A lysine at the start of a strand stands out on this heavy-metal-associated domain-containing protein from the DPANN group: it is followed directly by an aspartate, and both chains of the starting antibody Fv touch it.

Target: MKKIELNIKGMHCKSCVMVIKDALTEHEGIKDAEVDLKKGKATVLYDEKLIDAAKIENIISKEGYEAKLLK

Starting Fv: VH: EVQLVESGGGLVQPGGSLRLSCVASGFTFSNHLMNWVRQAPGKGLEWLSYISSSGDKTYYADSVKGRFTISRDNAKNSMYLQMNSLRAEDTAVYYCVRLLKKFRGDLPAYLFDSWGQGTLVTVSS VL: DIVMTQSPLSLPVTPGEPASISCRSSQSLVALGTNYLDWYLQKPGQSPQLLIYLASYLASGVPDRFSGSGSGTDFTLKISRVEAEDVGVYYCMQDLDGYTFGQGTRLEIK

The predicted pose of the binder on its target:
């Protein structure tokens, strides 16, 4: 189980937060996600045996937001 | 109604092999990650392995890694456990277990919500 | 590996009295504000069944005489009034990093 953070641009409302969280938690291997509107960040808890960080970034990008992994 | 039915247990000598099957019904099998859990007689529960919903990702407990292989056939609603190089400590009831993803509001939970009745494997000379 | 330790291992109770079972983990089970600790009951001759998930939420169909509490490394399952149907072995399980069960607590009617 790993935890990563992403910077997300284009998040301006509570519905943006829910769209991103729903998109993430639909995928097998994502245990939970915390999305912070004010900081423009997502923290994702995931099973690295089932999904990787590149896929997580791609999930957010497919929803139309710019996402970059933080270290 | 969700049903999981294990089969293939029996008596086997140390070093031998068995293949367990689990047939699922009452839900969309291909949408769920599946697990094997065992219980030695008079002992507690031990998780052994999971397989992703598509079958392309697997993970094993250290106690069985390299000896046991989990697989599934989604067209047959079935999961399998190939057990090789069996040891006396592998004697147990083996359970097929569904992982259910459930939401409480936006809080995801992952539950071992459905268990089969189990199949007994006895490894003895 | 996260080690799960239950106490007591055997719990004789008088019907109608409360019961309390403790579970301790070797590491904190909190991530993103959530405690990844579940409770299962295995009645005599049956497969395990889910009672409580994420430390404190009752599974569907579980009577409200059952409750769960705790955070971090220390968790408690309580039965407010034990009934005969409550006999069996209670297991806590962590699901934060793999899956690990406690050794079980056998609840018996005395």
């Amino acid at each position: 189980m790993k935890k990563i953070e992403l910077n997300i641009k284009g998040m301006h409302c509570k519905s943006c937060v829910m769209v991103i969280k729903d998109a993430l938690t639909e995928h097998e291997g994502i245990k939970d996600a915390e999305v912070d509107l004010k900081k423009g960040k997502a923290t994702v808890l995931y099973d690295e045996k089932l999904i990787d960080a590149a896929k997580i970034e791609n999930i957010i990008s497919k929803e139309g937001y710019e996402a970059k992994l933080l270290k | 109604e969700v049903q999981l039915v294990e089969s293939g247990g029996g008596l086997v000598q140390p070093g031998g092999s068995l293949r367990l099957s689990c047939v699922a019904s009452g839900f969309t099998f291909s949408n769920h990650l599946m697990n094997w859990v065992r219980q030695a007689p008079g002992k507690g529960l031990e998780w052994l392995s999971y397989i992703s919903s598509s079958g392309d990702k697997t993970y094993y407990a250290d106690s069985v890694k390299g000896r046991f292989t989990i697989s599934r056939d989604n067209a047959k609603n079935s999961m399998y456990l190939q057990m090789n190089s069996l040891r006396a400590e592998d004697t147990a009831v083996y359970y097929c277990v569904r992982l259910l993803k459930k939401f409480r509001g936006d809080l995801p939970a992952y539950l071992f919500d459905s268990w089969g009745q189990g199949t007994l494997v006895t490894v003895s000379s | 590996d996260i080690v799960m330790t239950q106490s007591p291992l055997s719990l004789p109770v008088t019907p109608g009295e409360p019961a309390s079972i403790s579970c301790r983990s070797s590491q904190s089970l909190v991530a993103l504000g959530t405690n990844y600790l579940d409770w299962y009951l295995q009645k005599p001759g049956q497969s395990p069944q889910l009672l409580i998930y994420l430390a404190s939420y009752l599974a569907s169909g579980v009577p409200d005489r059952f409750s769960g509490s705790g955070s971090g490394t220390d968790f408690t399952l309580k039965i407010s009034r034990v009934e005969a149907e409550d006999v069996g072995v209670y297991y806590c399980m962590q699901d934060l990093d793999g899956y690990t069960f406690g050794q079980g607590t056998r609840l018996e009617i005395k």

All structures and binding effects described here are computed, and none has been measured. Antibody residues are marked heavy or light and numbered sequentially along each chain. The lysine is target K31, and the site around it includes a helix (K21, T25, E26), loops (E28, I30, D47, K49, L50) and strands (D32, T43, L45).

The first design combines heavy L33G, K102R and Y110D. Heavy L33 rests against target E28 and L50, heavy K102 has no lasting contact, and heavy Y110 lies against target K31 while hydrogen-bonding to the I30 backbone. The result is predicted to bind far more weakly than the start. No reliable bound arrangement emerges, perhaps because two packing side chains go at once, though no one swap can be blamed.

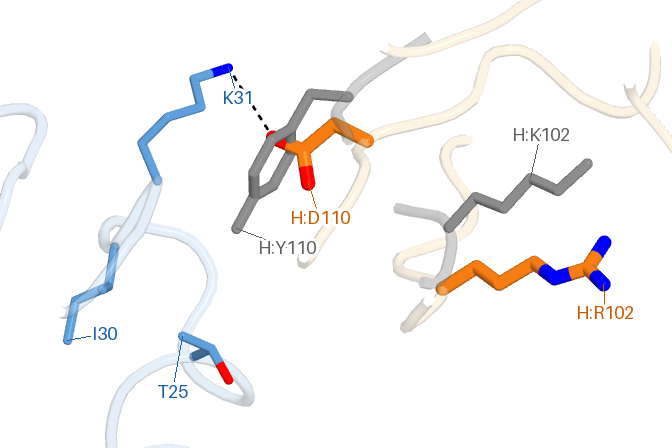
Heavy Y110D and K102R with target T25, I30 and K31, showing old side chains in gray, new ones in orange and target residues in blue. In every panel, a dashed line is a polar contact in that particular model; the description keeps to bonds found in a majority of the models.

Heavy D106S replaces an aspartate that packs against target K21 and forms a salt bridge with it. This design is predicted to bind more tightly and becomes the current lead. The serine keeps the packing and hydrogen-bonds to target K21, while light D97 gains contact with target M1. Shedding a negative charge may suit a helix that also carries target D22 and E26.

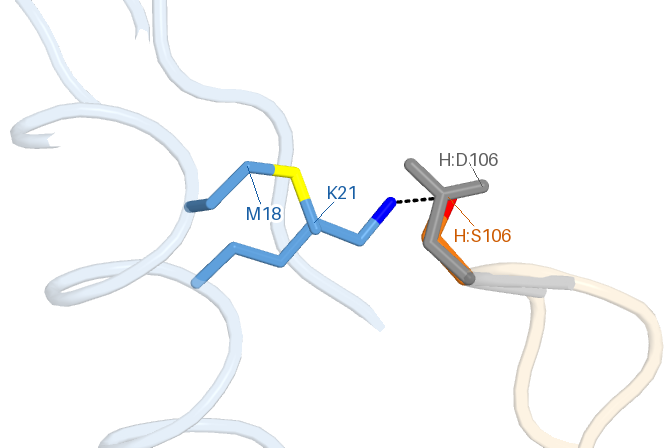
Heavy D106S with target M18 and K21.

Next, heavy F103H changes the ring that sits against target T25. Predicted binding is tighter, so the swap joins heavy D106S in the current lead. The histidine only grazes target T25 and E26, and heavy S106 loses a hydrogen bond to target K21. These contacts do not explain the gain, though a more polar ring may be easier to leave exposed.

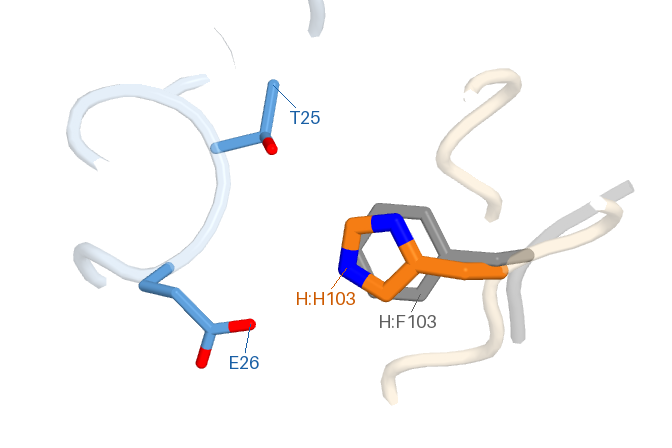
Heavy F103H with target T25 and E26.

Heavy L33Q, heavy P108K and light Y36F come together. The leucine touches target E28 and L50, the proline target D32, and the tyrosine target K31 and L45. The combination is predicted to bind much more weakly. It cannot be placed on the target with confidence; lost hydrophobic packing or a looser heavy CDR3 loop could contribute.

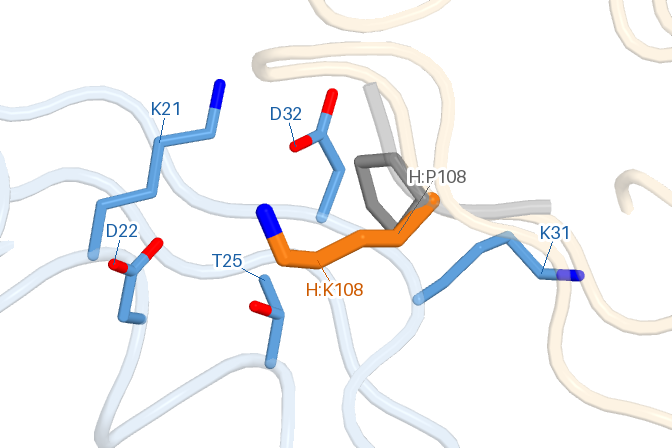
Heavy P108K, overlaid on the earlier design's pose, with target K21, T25 and D32.

Heavy Y110N removes the ring that contacts target K31 and bonds to the I30 backbone. Predicted binding is about unchanged, and the swap is not kept. The asparagine hardly reaches target K31, but heavy K101 trades its bond to the target E26 backbone for one to I30, which may compensate.

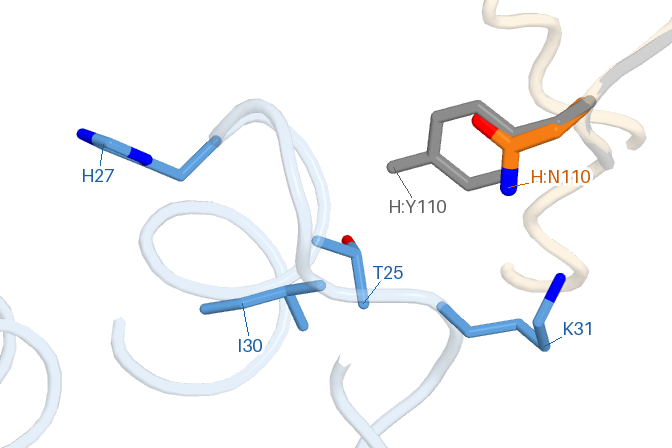
Heavy Y110N with target T25, I30 and K31.

Light A31Y enlarges a small CDR1 residue that sits against target L45. The design is predicted to bind far more weakly than the current lead. The tyrosine touches both target K3 and L45, but light L32 loses contact with target A33. The added bulk probably disturbs how this loop lies on the strands.

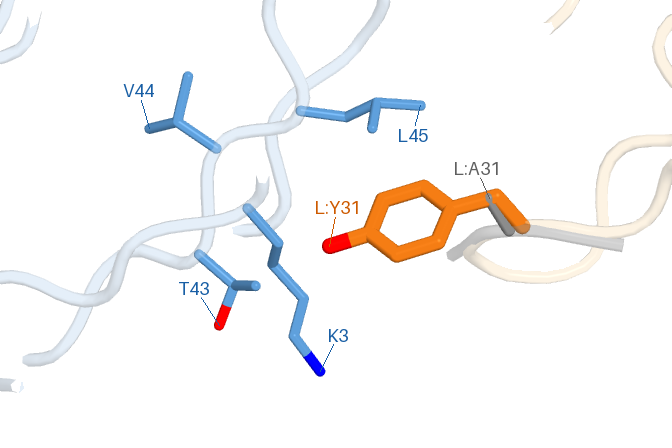
Light A31Y with target K3, T43 and L45.

Heavy S53R alters a serine that hydrogen-bonds to target E28 through both backbone and side chain. Much weaker binding is predicted. The arginine keeps the backbone bond, packs against target E28 and forms a salt bridge with it, so the contacts alone look favorable. Possibly a long, flexible side chain cannot replace the short, well-placed hydroxyl.

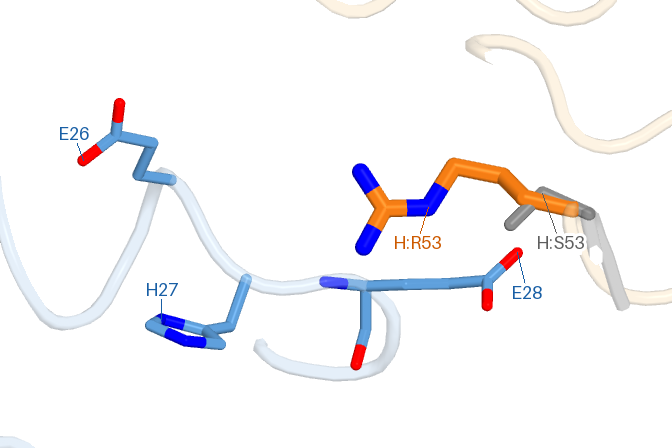
Heavy S53R with target E26, H27 and E28.

Another design joins heavy S53H, K57E and K101R. In the current lead, heavy S53 bonds to target E28, heavy K57 leans on target L50, and heavy K101 touches target E26 and bonds to the backbone of T25 and E26. This design is predicted to bind far more weakly. With no dependable model of the complex, the cause is uncertain, but crowding at target E28 and an added acid near target D47 are candidates.

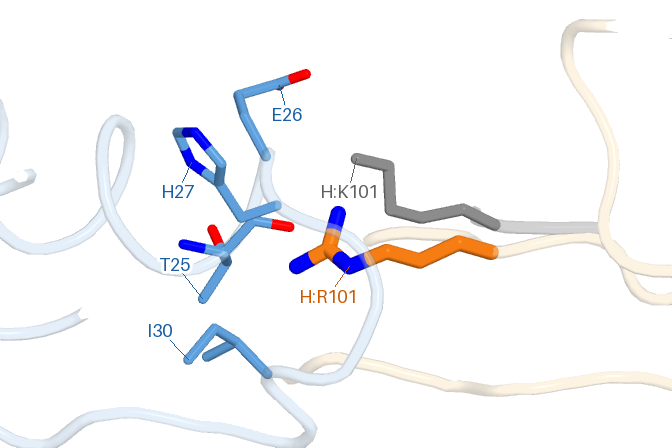
Heavy K101R, overlaid on the earlier design's pose, with target T25, E26 and I30.

Light D95L changes a residue whose backbone hydrogen-bonds to target K31. It is predicted to bind about as tightly as the current lead, which stays in place. The leucine makes the same bond, suggesting that the main chain matters more here than the charge.

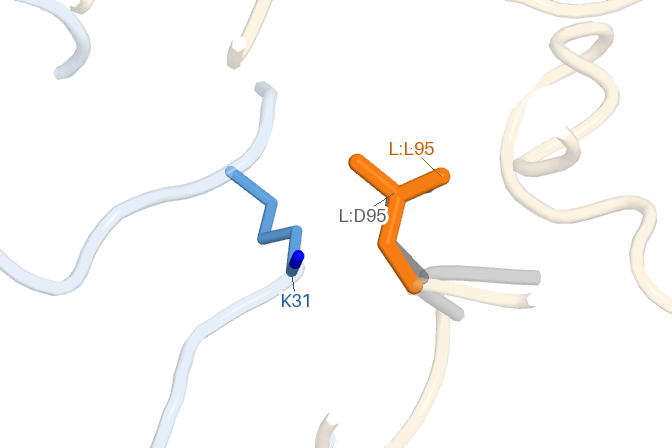
Light D95L with target K31.

Heavy Y110F is tried with light Y36V and D97S. Both tyrosines touch target K31, the heavy one also bonding to the target I30 backbone and the light one meeting target L45, while the aspartate brushes target M1. Predicted binding weakens sharply, and no trustworthy pose is found. Since heavy Y110N is tolerated, suspicion falls on the lost light-chain ring, although this design does not isolate it.

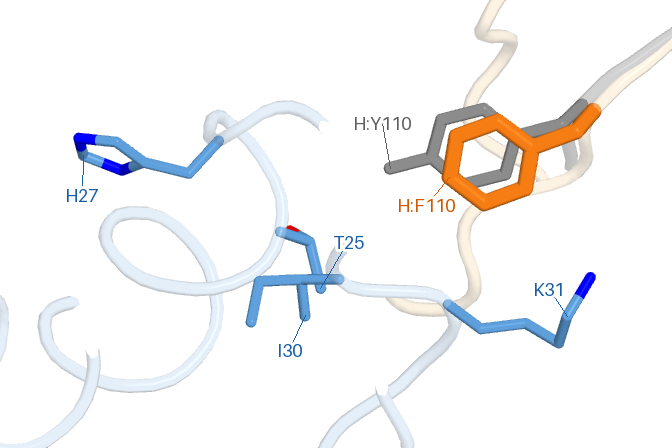
Heavy Y110F, overlaid on the earlier design's pose, with target I30 and K31.

Heavy K101R, heavy S106G and light Y36F follow. The lysine bonds to the backbone of target T25 and E26, the serine's backbone bonds to target K21, and the tyrosine covers target K31 and L45. The design is predicted to bind much more weakly, with no settled position on the target. Heavy K101R and light Y36F each appear in an earlier large loss, hinting that the lysine's amine or the tyrosine's hydroxyl matters, but neither swap is tested alone.

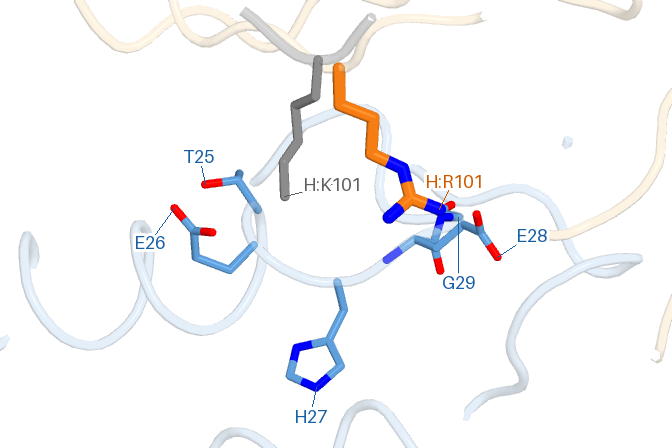
Heavy K101R, overlaid on the earlier design's pose, with target T25, E26 and E28.

Heavy K57W puts a large aromatic where lysine lies against target L50. This single swap is predicted to make binding far weaker. The modelled complex is too uncertain to show new contacts; a rigid indole may not fit where a slender lysine does.

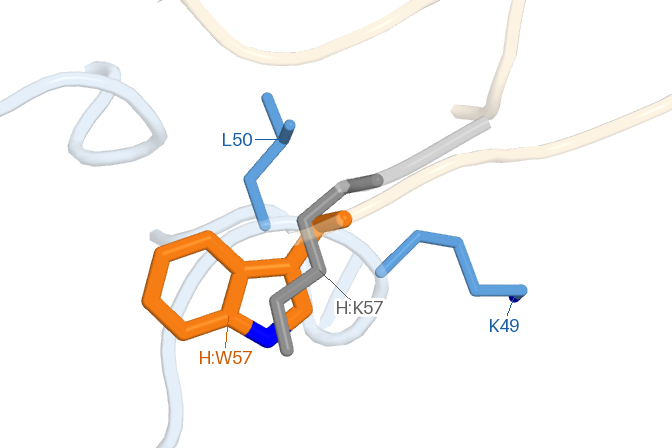
Heavy K57W with target K49 and L50.

Heavy P108D replaces the proline resting on target D32. The design is predicted to bind more weakly. The aspartate only skims target T25, and heavy K101 loses its bond to the target E26 backbone. Repulsion from target D32 is a plausible cause.

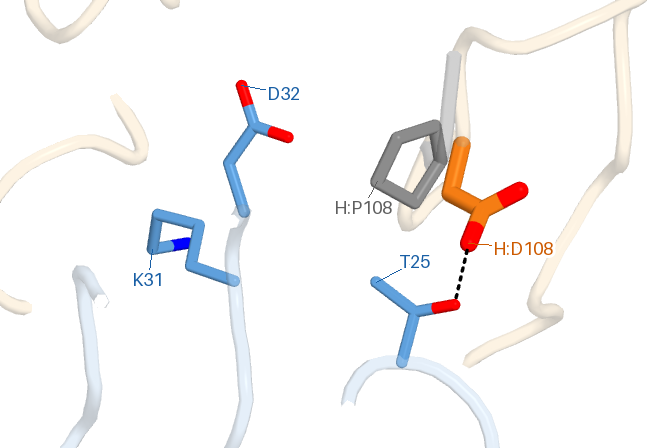
Heavy P108D with target T25, K31 and D32.

Heavy P108V, heavy Y110N and light D95N are then combined. The proline contacts target D32, the tyrosine target I30 and K31, and the aspartate's backbone target K31. This design is predicted to bind more tightly, and all three swaps enter the current lead. The valine packs against target T25, as heavy K101 and H103 now do, and heavy K101 shifts a bond from the backbone of target E26 to I30. Heavy N110 scarcely meets target K31, while light N95 keeps the backbone bond. Closer packing around target T25 may explain the gain, but the credit belongs to the combination.

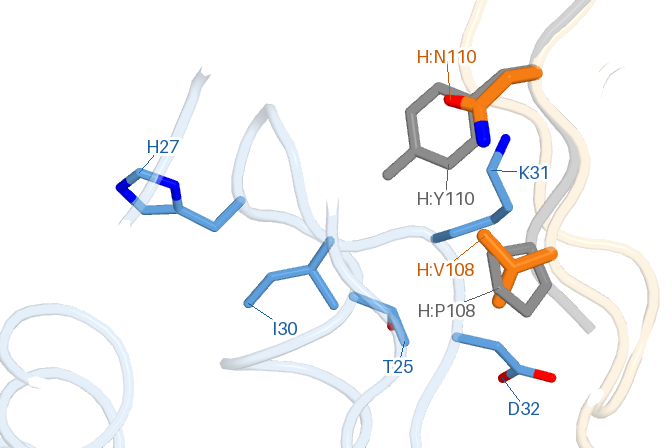
Heavy P108V and Y110N with target T25, I30, K31 and D32.

Light L96W enlarges a leucine in marginal contact with target M1, K31 and L45. Predicted binding is weaker than for the current lead. The tryptophan settles against target M1, light L32 trades target D32 for L45, and heavy K101 stops packing against target T25 and E26. Bulk at this edge may tilt the antibody away from the helix.

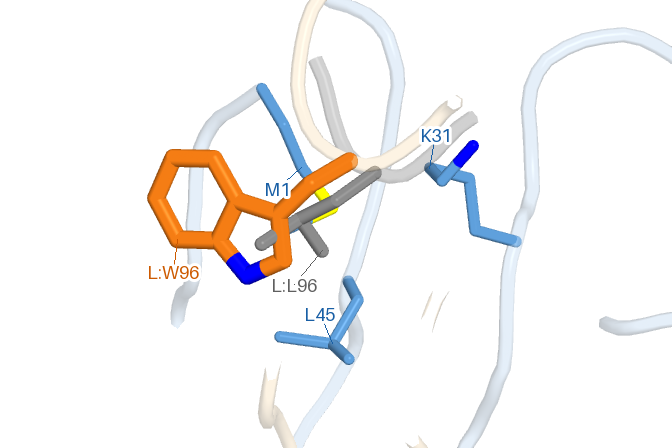
Light L96W with target M1, K31 and L45.

Light Y36E puts an acid in place of the ring spanning target K31 and L45. It is predicted to bind more weakly. The glutamate forms a salt bridge with target K31, and heavy V108 gains contact with target D32. However, light E36 and A31 both miss target L45, heavy L33 leaves target E28, and heavy K101 loses its bond to the target T25 backbone. The charge pair apparently cannot make up for the ring's packing.

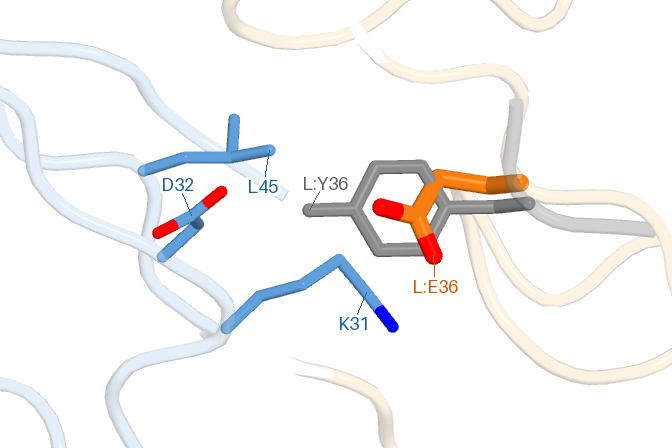
Light Y36E with target K31, D32 and L45.

The best design overall carries heavy F103H, D106S, P108V and Y110N with light D95N. It is predicted to bind far more tightly than the start, and its interface is modelled with confidence.

Final Fv: VH: EVQLVESGGGLVQPGGSLRLSCVASGFTFSNHLMNWVRQAPGKGLEWLSYISSSGDKTYYADSVKGRFTISRDNAKNSMYLQMNSLRAEDTAVYYCVRLLKKHRGSLVANLFDSWGQGTLVTVSS VL: DIVMTQSPLSLPVTPGEPASISCRSSQSLVALGTNYLDWYLQKPGQSPQLLIYLASYLASGVPDRFSGSGSGTDFTLKISRVEAEDVGVYYCMQNLDGYTFGQGTRLEIK

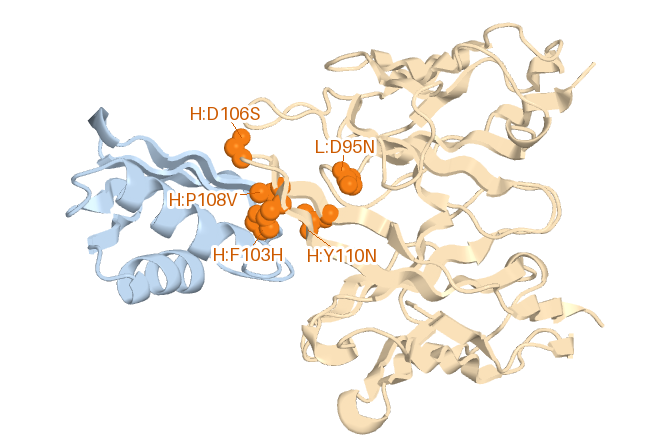
The final complex, with the target pale blue, the antibody pale orange and side chains that differ from the start as orange spheres.

Along the target helix, the predictions favor heavy K101, H103 and V108 gathered around target T25, with the lysine bonding to the backbone of T25 and I30, and a small neutral heavy S106 beside target K21. At the loops, they favor keeping the short heavy S53 on target E28 and the slim heavy K57 on target L50, supported by the hydrophobic heavy L33 and by heavy Y50 and Y59 at target D47 and K49. On the strands, they favor a small light A31 next to light L32, and an aromatic light Y36 across target K31 and L45. Light position 95, which bonds through its backbone, tolerates varied side chains, and heavy position 110 needs no ring. They disfavor added bulk at light 31, light 96 and heavy 57, an acid at heavy 106 or 108, and giving up a well-fitted side chain for a salt bridge.